# Fitting a nanobody to a helix on a Variovorax transporter

An exposed helix that mixes aromatic side chains with charged and polar ones poses an awkward chemical problem. A binder has to cover the rings closely, yet any polar group it buries along the way loses its water and needs a new partner. The site considered here is such a helix, with neighbouring loops and strand, on a transporter from Variovorax. The sequence used may be just one domain of that protein.

Target sequence: MNPDIQLRHDVFAQLNWDPAVNACDVDVCVENGVVTLRGEVADEAQRQAAERAARRTEGLTTLQNRLIVRDSAGLHTLTQRTA

Starting nanobody (VHH): QVQLQESGGGLVQAGGSLRLSCAASGNVSSIYADGWYRQAPGKERELVASIFNSGTTNYADSVKGRFTISRDNAKNTVYLQMNSLKPEDTAVYYCAAMIITGDPYNPGILIATIYWGQGTQVTVSS

Folding the sequences together gives this model.
């Protein structure tokens, strides 16, 4: 299995295993060992929970958290850092 | 499909120990992760301990050093050894198993399915 594909599976597993994370609108992309989280989450707490869960993945070195916070219908906040 | 059966819960005094067991049956060869969750009244379900098919384990900070997860692959059984129990460990403990399915060469098609046991009550009296 391609190492990036394996890493994607491992991150995907961590996101879906953690009950604090609603990952149904979260997309995991991996290229050359760089993991990118994209998509939407309900709030900043969810965005941070998704990052914490992803970082539990063995072998993860570089993570870009590009999740957008969805506070209400039609309102999205682009978040560019973990804090 | 996976069926999970927990056992080993009960009432214990603070500082005591319990060992929970979770026997799995059905399509057990596809399990990616096993673990224990807990839910106290009025609280959200919390991930307590995990063991992945690689053998890697993870623990919640609140239980590190006190709880140990292990797996007997011959019996398809996962154990949670709980030592130095505290009243705040009181909860319903759920065994869970996760299967990942989909096409590994099509990055848009991954599905995670979590199967749950019925739960076992752990009560730690002060």
């Amino acid at each position: 299995m391609n190492p990036d594909i394996q890493l994607r599976h491992d991150v995907f597993a961590q996101l879906n295993w953690d009950p604090a994370v609603n990952a149904c609108d979260v997309d995991v992309c991996v290229e050359n060992g760089v993991v990118t989280l994209r998509g939407e989450v309900a709030d900043e707490a969810q965005r941070q929970a998704a990052e914490r869960a992803a970082r539990r993945t063995e072998g993860l070195t570089t993570l870009q958290n590009r999740l957008i916070v969805r506070d209400s219908a039609g309102l999205h906040t682009l978040t560019q850092r973990t804090a | 499909q996976v069926q999970l059966q927990e056992s080993g819960g009960g009432l214990v005094q603070a500082g005591g120990s319990l060992r929970l067991s979770c026997a799995a049956s059905g399509n057990v060869s596809s399990i990616y992760a096993d673990g224990w969750y807990r839910q106290a009244p009025g609280k959200e379900r919390e991930l307590v301990a995990s063991i992945f098919n690689s053998g890697t384990t993870n623990y919640a900070d609140s239980v590190k050093g006190r709880f140990t997860i292990s797996r007997d692959n011959a019996k398809n059984t996962v154990y949670l050894q709980m030592n130095s129990l505290k009243p705040e460990d009181t909860a319903v403990y759920y065994c869970a198993a996760m299967i990942i399915t989909g096409d590994p060469y099509n990055p848009g098609i991954l599905i995670a399915t979590i199967y749950w046991g019925q739960g076992t009550q752990v009560t730690v009296s002060s």

All structures here are computed, and every effect on binding is estimated from those models rather than measured. Positions are numbered sequentially along each chain, not by an antibody scheme. Each trial edits the best design so far, called the reference, and is compared with it.

In the starting model, the target's W17 is surrounded by the binder's A33, Y37, L47, S50, A96, M98 and I114. CDR3 also lies along the target's R8, H9, F12, A13 and N16. In CDR1, Y32 hydrogen-bonds to the target's D10, while CDR2 meets the target's Q14 and E58.

## CDR1 and the middle of CDR3

Trial 1, D to H at position 34, is predicted to leave binding about the same. This CDR1 residue only grazes the target's W17 as either aspartate or histidine, so trading an acid for a ring probably changes little that the target encounters. The edit is not kept.

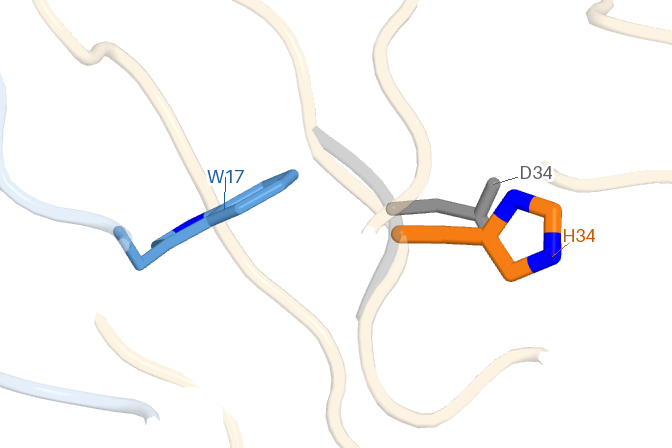
D to H at position 34 is shown near the target's W17, with the old side chain gray, the new one orange and target residues blue, as in all the close-ups. Here and below, any dashes link polar atoms that lie close in one sampled model; only those that persist from model to model count as bonds in the text.

In trial 2, N to Y at position 106 makes no appreciable difference to predicted binding. Neither side chain at this CDR3 position holds a lasting contact with the target, so the added ring apparently has nothing to cover. N106 stays.

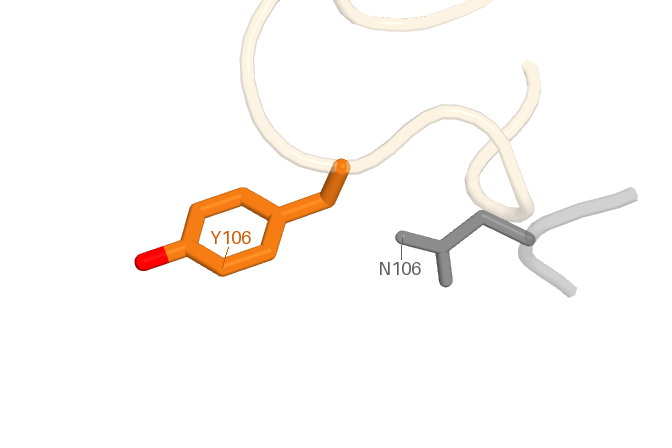
N to Y at position 106 is shown with the old binder laid onto the new pose and no target residue near enough to draw.

Trial 3 changes I to D at position 100 and is predicted to diminish binding greatly. The isoleucine, in CDR3, rests against the target's F12 and A13, whereas the aspartate variant yields no reliable model of the complex. The likely cost is the loss of hydrophobic cover, combined with a charge placed against a nonpolar patch. I100 is retained.

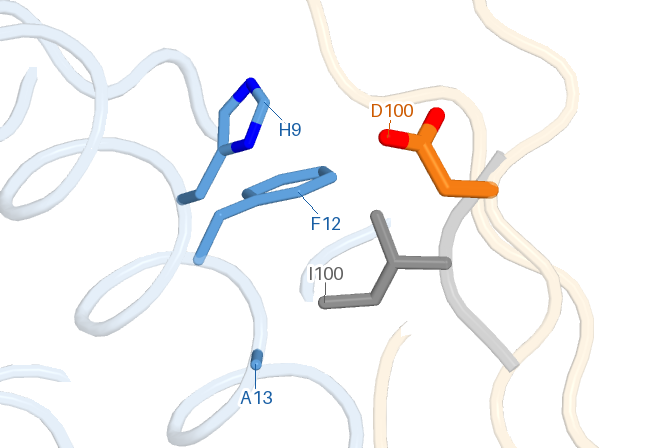
I to D at position 100 is shown with the target's H9, F12 and A13.

With P to Y at position 107, trial 4 leaves predicted binding essentially level. The proline has no persistent partner, while the tyrosine reaches the target's C29 and hydrogen-bonds to the backbone of its V30. These contacts away from the helix bring no evident benefit, and the edit is dropped.

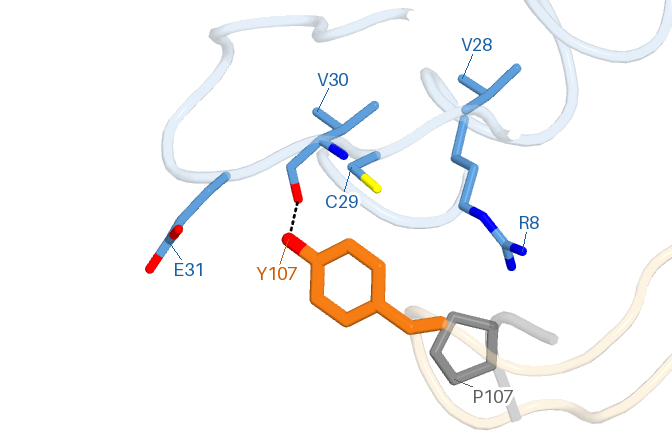
P to Y at position 107 is shown with the target's R8 and V28 through E31.

## The helix face and the base of CDR3

Trial 5 pairs F to N at position 52 with A to K at position 112, and together they are predicted to diminish binding sharply. In the reference, F52 of CDR2 lies on the target's Q14, and A112 of CDR3 sits against the target's F12 and N16. The variant cannot be placed on the target with confidence. Asparagine may offer too little packing surface, or a long, charged lysine may not fit where a methyl group does, but the trial cannot separate the two. Both edits are discarded.

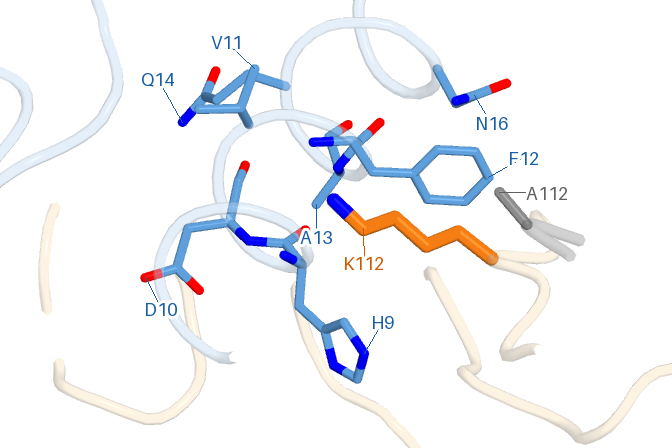
A to K at position 112 is shown along the target's helix from H9 to N16, with the variant laid onto the earlier design's pose.

Trial 6, L to V at position 110, is predicted to diminish binding. The CDR3 leucine spans the target's R8, H9 and F12, and the shorter valine no longer reaches R8. Elsewhere, the binder's N58 loses its hydrogen bond to the target's Q14, and I114 comes away from W17 as F52 moves onto it. Leucine's extra reach seems to help seat the binder, and it stays.

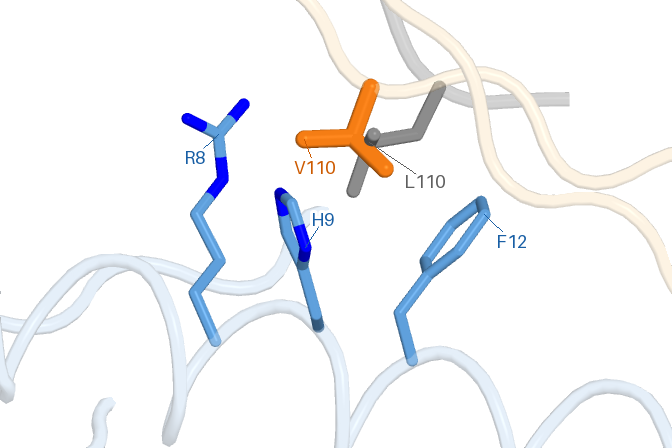
L to V at position 110 is shown with the target's R8, H9 and F12.

A to G at position 97, in trial 7, has little effect on predicted binding. Both residues are only at the fringe of the target's W17. The binder's F52 again gains contact with W17 and its N58 again loses the bond to Q14, which suggests that these shifts alone do not explain the valine result. The reference keeps A97.

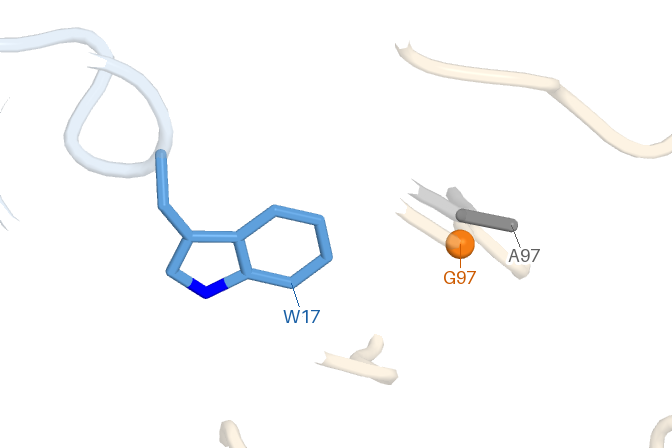
A to G at position 97 is shown near the target's W17.

Trial 8 combines A to Y at position 97 with M to T at position 98, a pairing predicted to diminish binding severely. A97 hardly meets the target, but M98 covers its A13 and W17, and the variant has no dependable bound arrangement. Threonine could leave that surface bare, or tyrosine could crowd the base of CDR3. Neither can be blamed individually, and neither is kept.

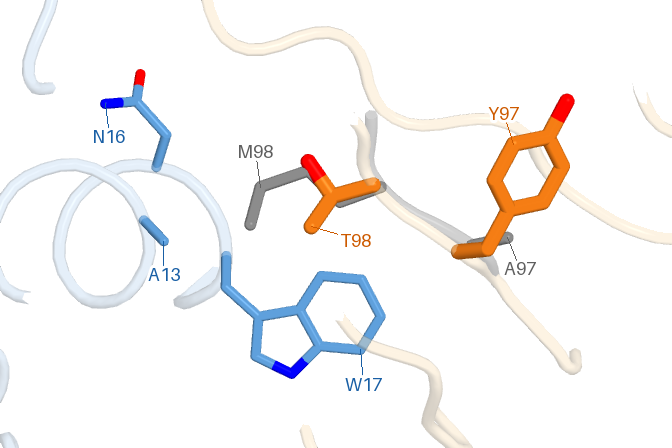
M to T at position 98 and A to Y at position 97 are shown with the target's A13, N16 and W17.

In trial 9, P to Y at position 107 returns alongside I to T at position 111, and predicted binding is about unchanged. Where the proline has no regular contact, Y107 now lies against the target's R8 and hydrogen-bonds to it through its own backbone. Position 111 only brushes the target's F12 before and after. Tyrosine's different partners here and in trial 4 suggest that it has no defined site. Both edits are set aside.

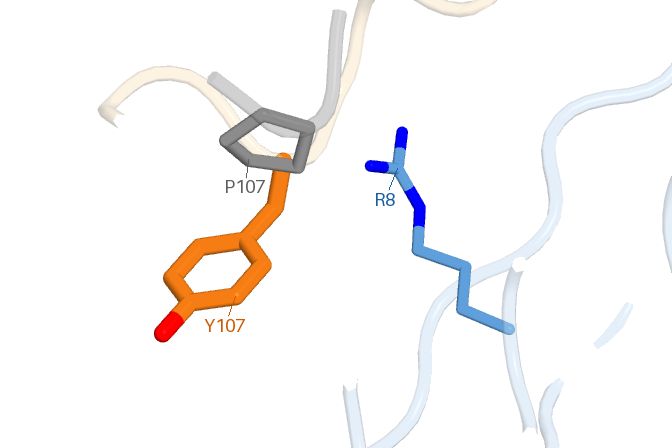
P to Y at position 107 is shown with the target's R8.

## CDR2 and the CDR3 contacts around A13

Trial 10 makes F to M at position 52 and I to R at position 109, which together are predicted to boost binding. Methionine keeps the phenylalanine's contact with the target's Q14 and adds A13, perhaps because a flexible chain follows the helix better than a flat ring. In CDR3, arginine hydrogen-bonds to the backbone of the target's C24, where isoleucine has no stable contact. The binder's I100 also gains the target's H9, while L47 leaves P19 and S50 loses its hydrogen bond to W17. The gain belongs to the pair, and both edits enter the new reference.

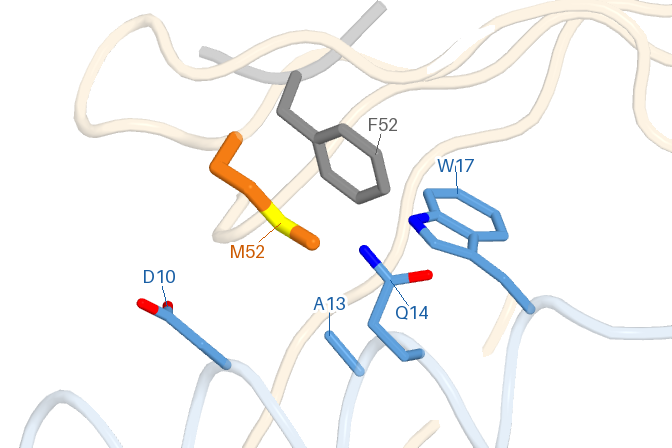
F to M at position 52 is shown with the target's D10, A13, Q14 and W17.

M to L at position 98, the edit in trial 11, is predicted to diminish binding. In the current reference, the methionine touches the target's A13, N16 and W17. Leucine keeps A13 and W17 but misses N16. Since both are hydrophobic, the difference plausibly comes from methionine's longer, unbranched shape. M98 is retained.

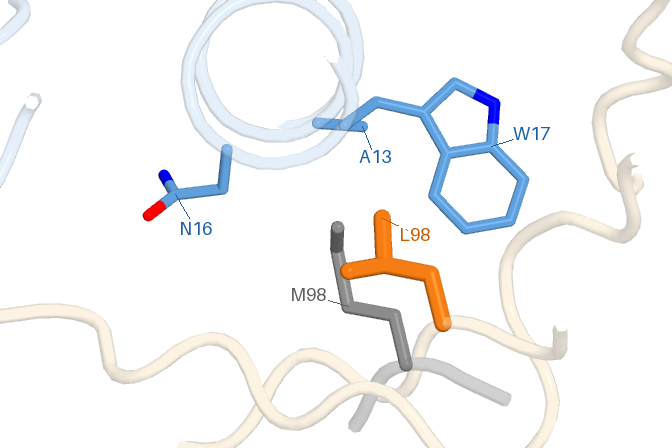
M to L at position 98 is shown with the target's A13, N16 and W17.

Trial 12 tests I to Y at position 100 and is predicted to diminish binding by a wide margin. The isoleucine lies on the target's H9 and F12. Tyrosine touches both, adds A13 and hydrogen-bonds to the backbone of H9 and A13, so the contacts alone do not account for the loss. The ring may be too bulky for a comfortable fit against the helix. The edit is rejected.

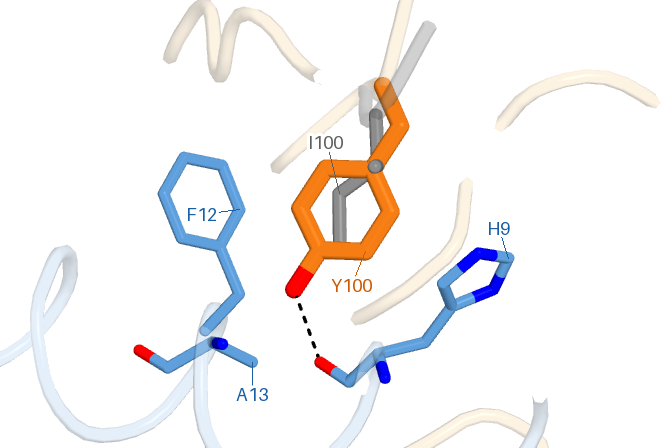
I to Y at position 100 is shown with the target's H9, F12 and A13.

For trial 13, T to S at position 56 is predicted to boost binding. The CDR2 threonine touches the target's E58 but no longer makes the hydrogen bond seen in the starting model. Serine both touches E58 and bonds to it, possibly because its hydroxyl turns more freely toward the carboxylate without a neighbouring methyl group. S56 joins the reference.

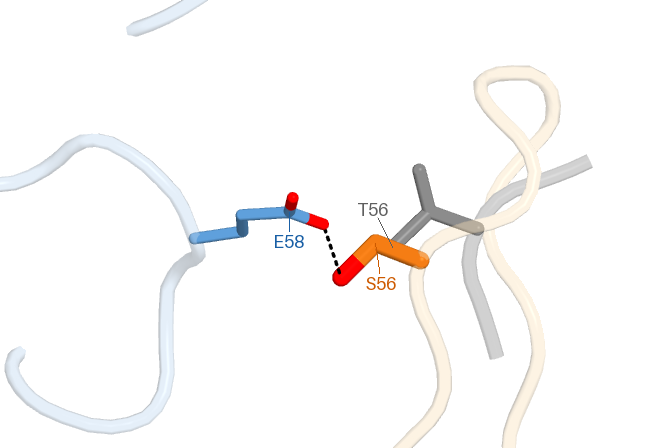
T to S at position 56 is shown with the target's E58.

Trial 14, I to M at position 100, is predicted to diminish binding. Both side chains contact the target's H9, F12 and A13, so a change of partners is not the explanation. Taken with aspartate and tyrosine, the result suggests that this spot prefers a compact, branched, nonpolar side chain. Isoleucine stays.

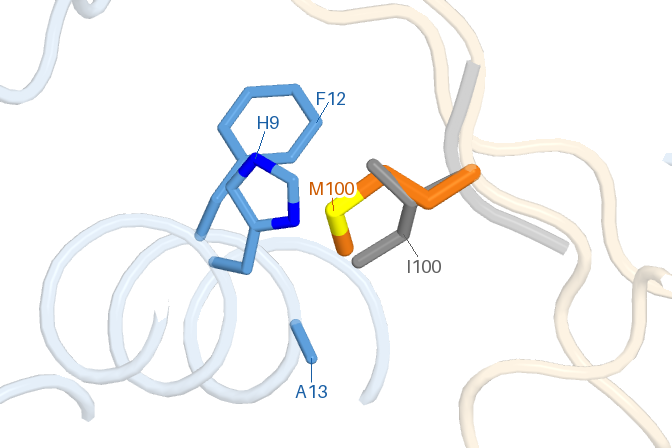
I to M at position 100 is shown with the target's H9, F12 and A13.

## CDR1 beside W17 and CDR3 beside R8

In trial 15, D to S at position 34 and G to Y at position 35 are jointly predicted to diminish binding greatly. Both original residues make only glancing contact with the target's W17, and the variant gives no trustworthy pose. A large ring replacing glycine could obstruct the space around W17. However, the tolerance of histidine at 34 does not clear serine, so the cause remains open. Neither edit is carried forward.

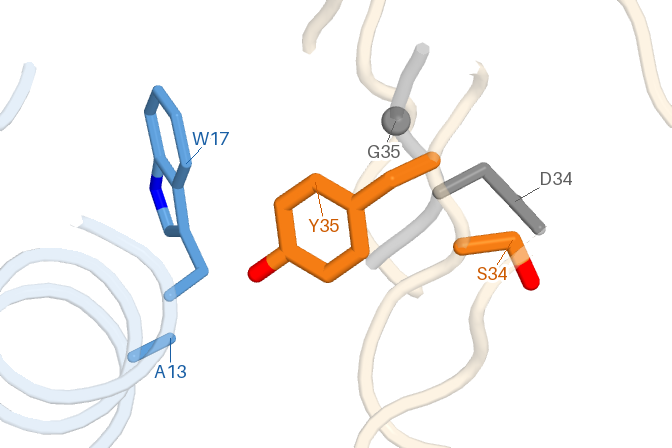
G to Y at position 35 and D to S at position 34 are shown with the target's A13 and W17.

Trial 16 changes A to S at position 33, which is predicted to boost binding. Alanine lies against the target's W17, and serine preserves that contact while adding a hydrogen bond. A small hydroxyl can partner the indole NH with little added bulk, which may explain the gain. The binder's M52 also reaches the target's D10, and N53 gains a hydrogen bond to the target's Q6. This variant becomes the reference.

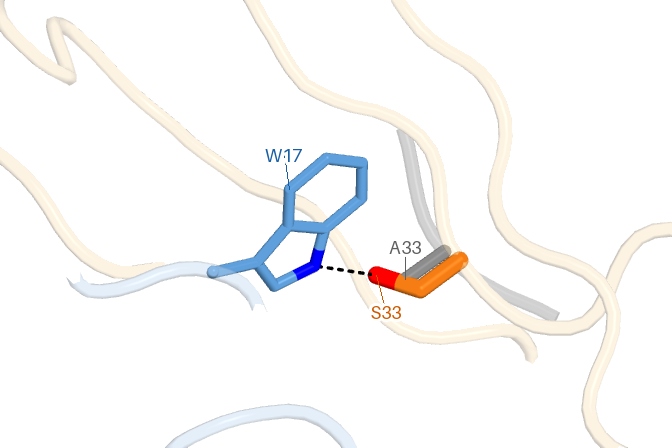
A to S at position 33 is shown with the target's W17.

G to E at position 108 and R to Y at position 109, made together in trial 17, leave predicted binding much as it is. Position 108 hydrogen-bonds to the target's R8 through its backbone, which glutamate can do as well as glycine. R109 by now only skims the target's R8 and D27, while tyrosine settles against D27. Arginine therefore seems dispensable in this setting, but the pair offers no advantage and is not kept.

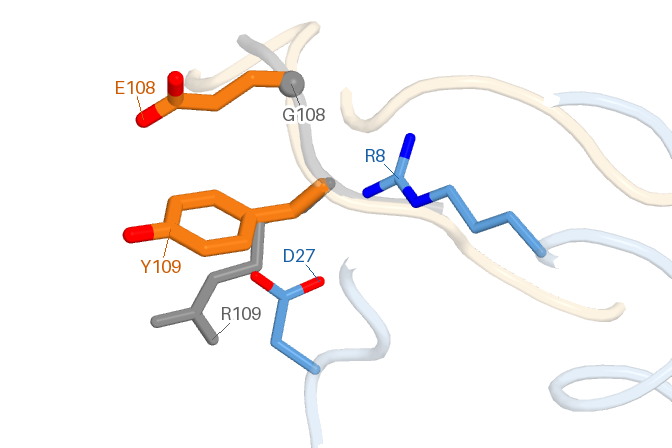
R to Y at position 109 and G to E at position 108 are shown with the target's R8 and D27.

Trial 18, G to S at position 108, also leaves predicted binding about level. The backbone bond to the target's R8 survives, consistent with a contact that needs no particular side chain. The binder's Y32 loses its hydrogen bond to the backbone of the target's Q6 at no clear cost. G108 stays.

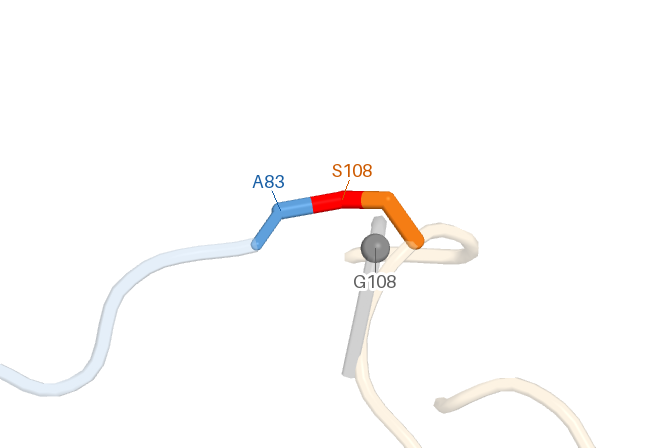
G to S at position 108 is shown with the target's A83.

## The assembled interface

The best design is the reference from trial 16. It carries A to S at position 33, F to M at position 52, T to S at position 56 and I to R at position 109. It is predicted to bind far better than the starting nanobody, and its interface is modelled with confidence.

Final sequence: QVQLQESGGGLVQAGGSLRLSCAASGNVSSIYSDGWYRQAPGKERELVASIMNSGSTNYADSVKGRFTISRDNAKNTVYLQMNSLKPEDTAVYYCAAMIITGDPYNPGRLIATIYWGQGTQVTVSS

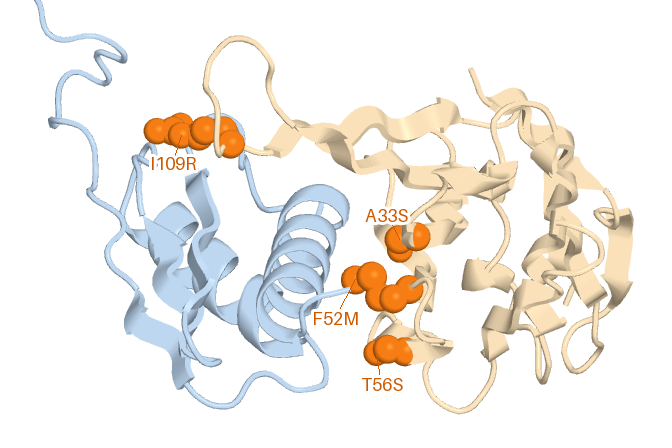
The whole final complex is shown with the target pale blue, the binder pale orange and the side chains that differ from the start as orange spheres.

## What this target wants

The predictions favor a close enclosure of the target's W17, formed by the binder's S33, Y37, L47, S50, A96, M98 and I114. Within it, they prefer a small hydrogen-bonding side chain at 33 and the reach of methionine at 98. Along the target's R8, H9, F12, A13 and N16, they favor nonpolar residues of the right shape: isoleucine at 100 and leucine at 110, alongside the small A112, which is never varied alone.

At the polar edge, the models favor serine at binder position 56 facing the target's E58. The binder's Y32 bonds to the target's Q6 and D10, N53 to Q6, and N58 to Q14 and the backbone of R56, although these binder positions are untested. M52 lies across the target's D10, A13 and Q14, but its predicted benefit is seen only together with R109.

The predictions argue against an acid, a ring or a flexible chain at 100, and against shorter side chains at 98 or 110. Bulky replacements at 35, 97 and 112 deserve caution, though each appears only in a paired edit. The substitutions tried at 106 through 108 are tolerated without predicted gain, even when they add contacts. On this target, the models reward a snug fit to the helix and small, well-placed hydroxyls more than extra reach.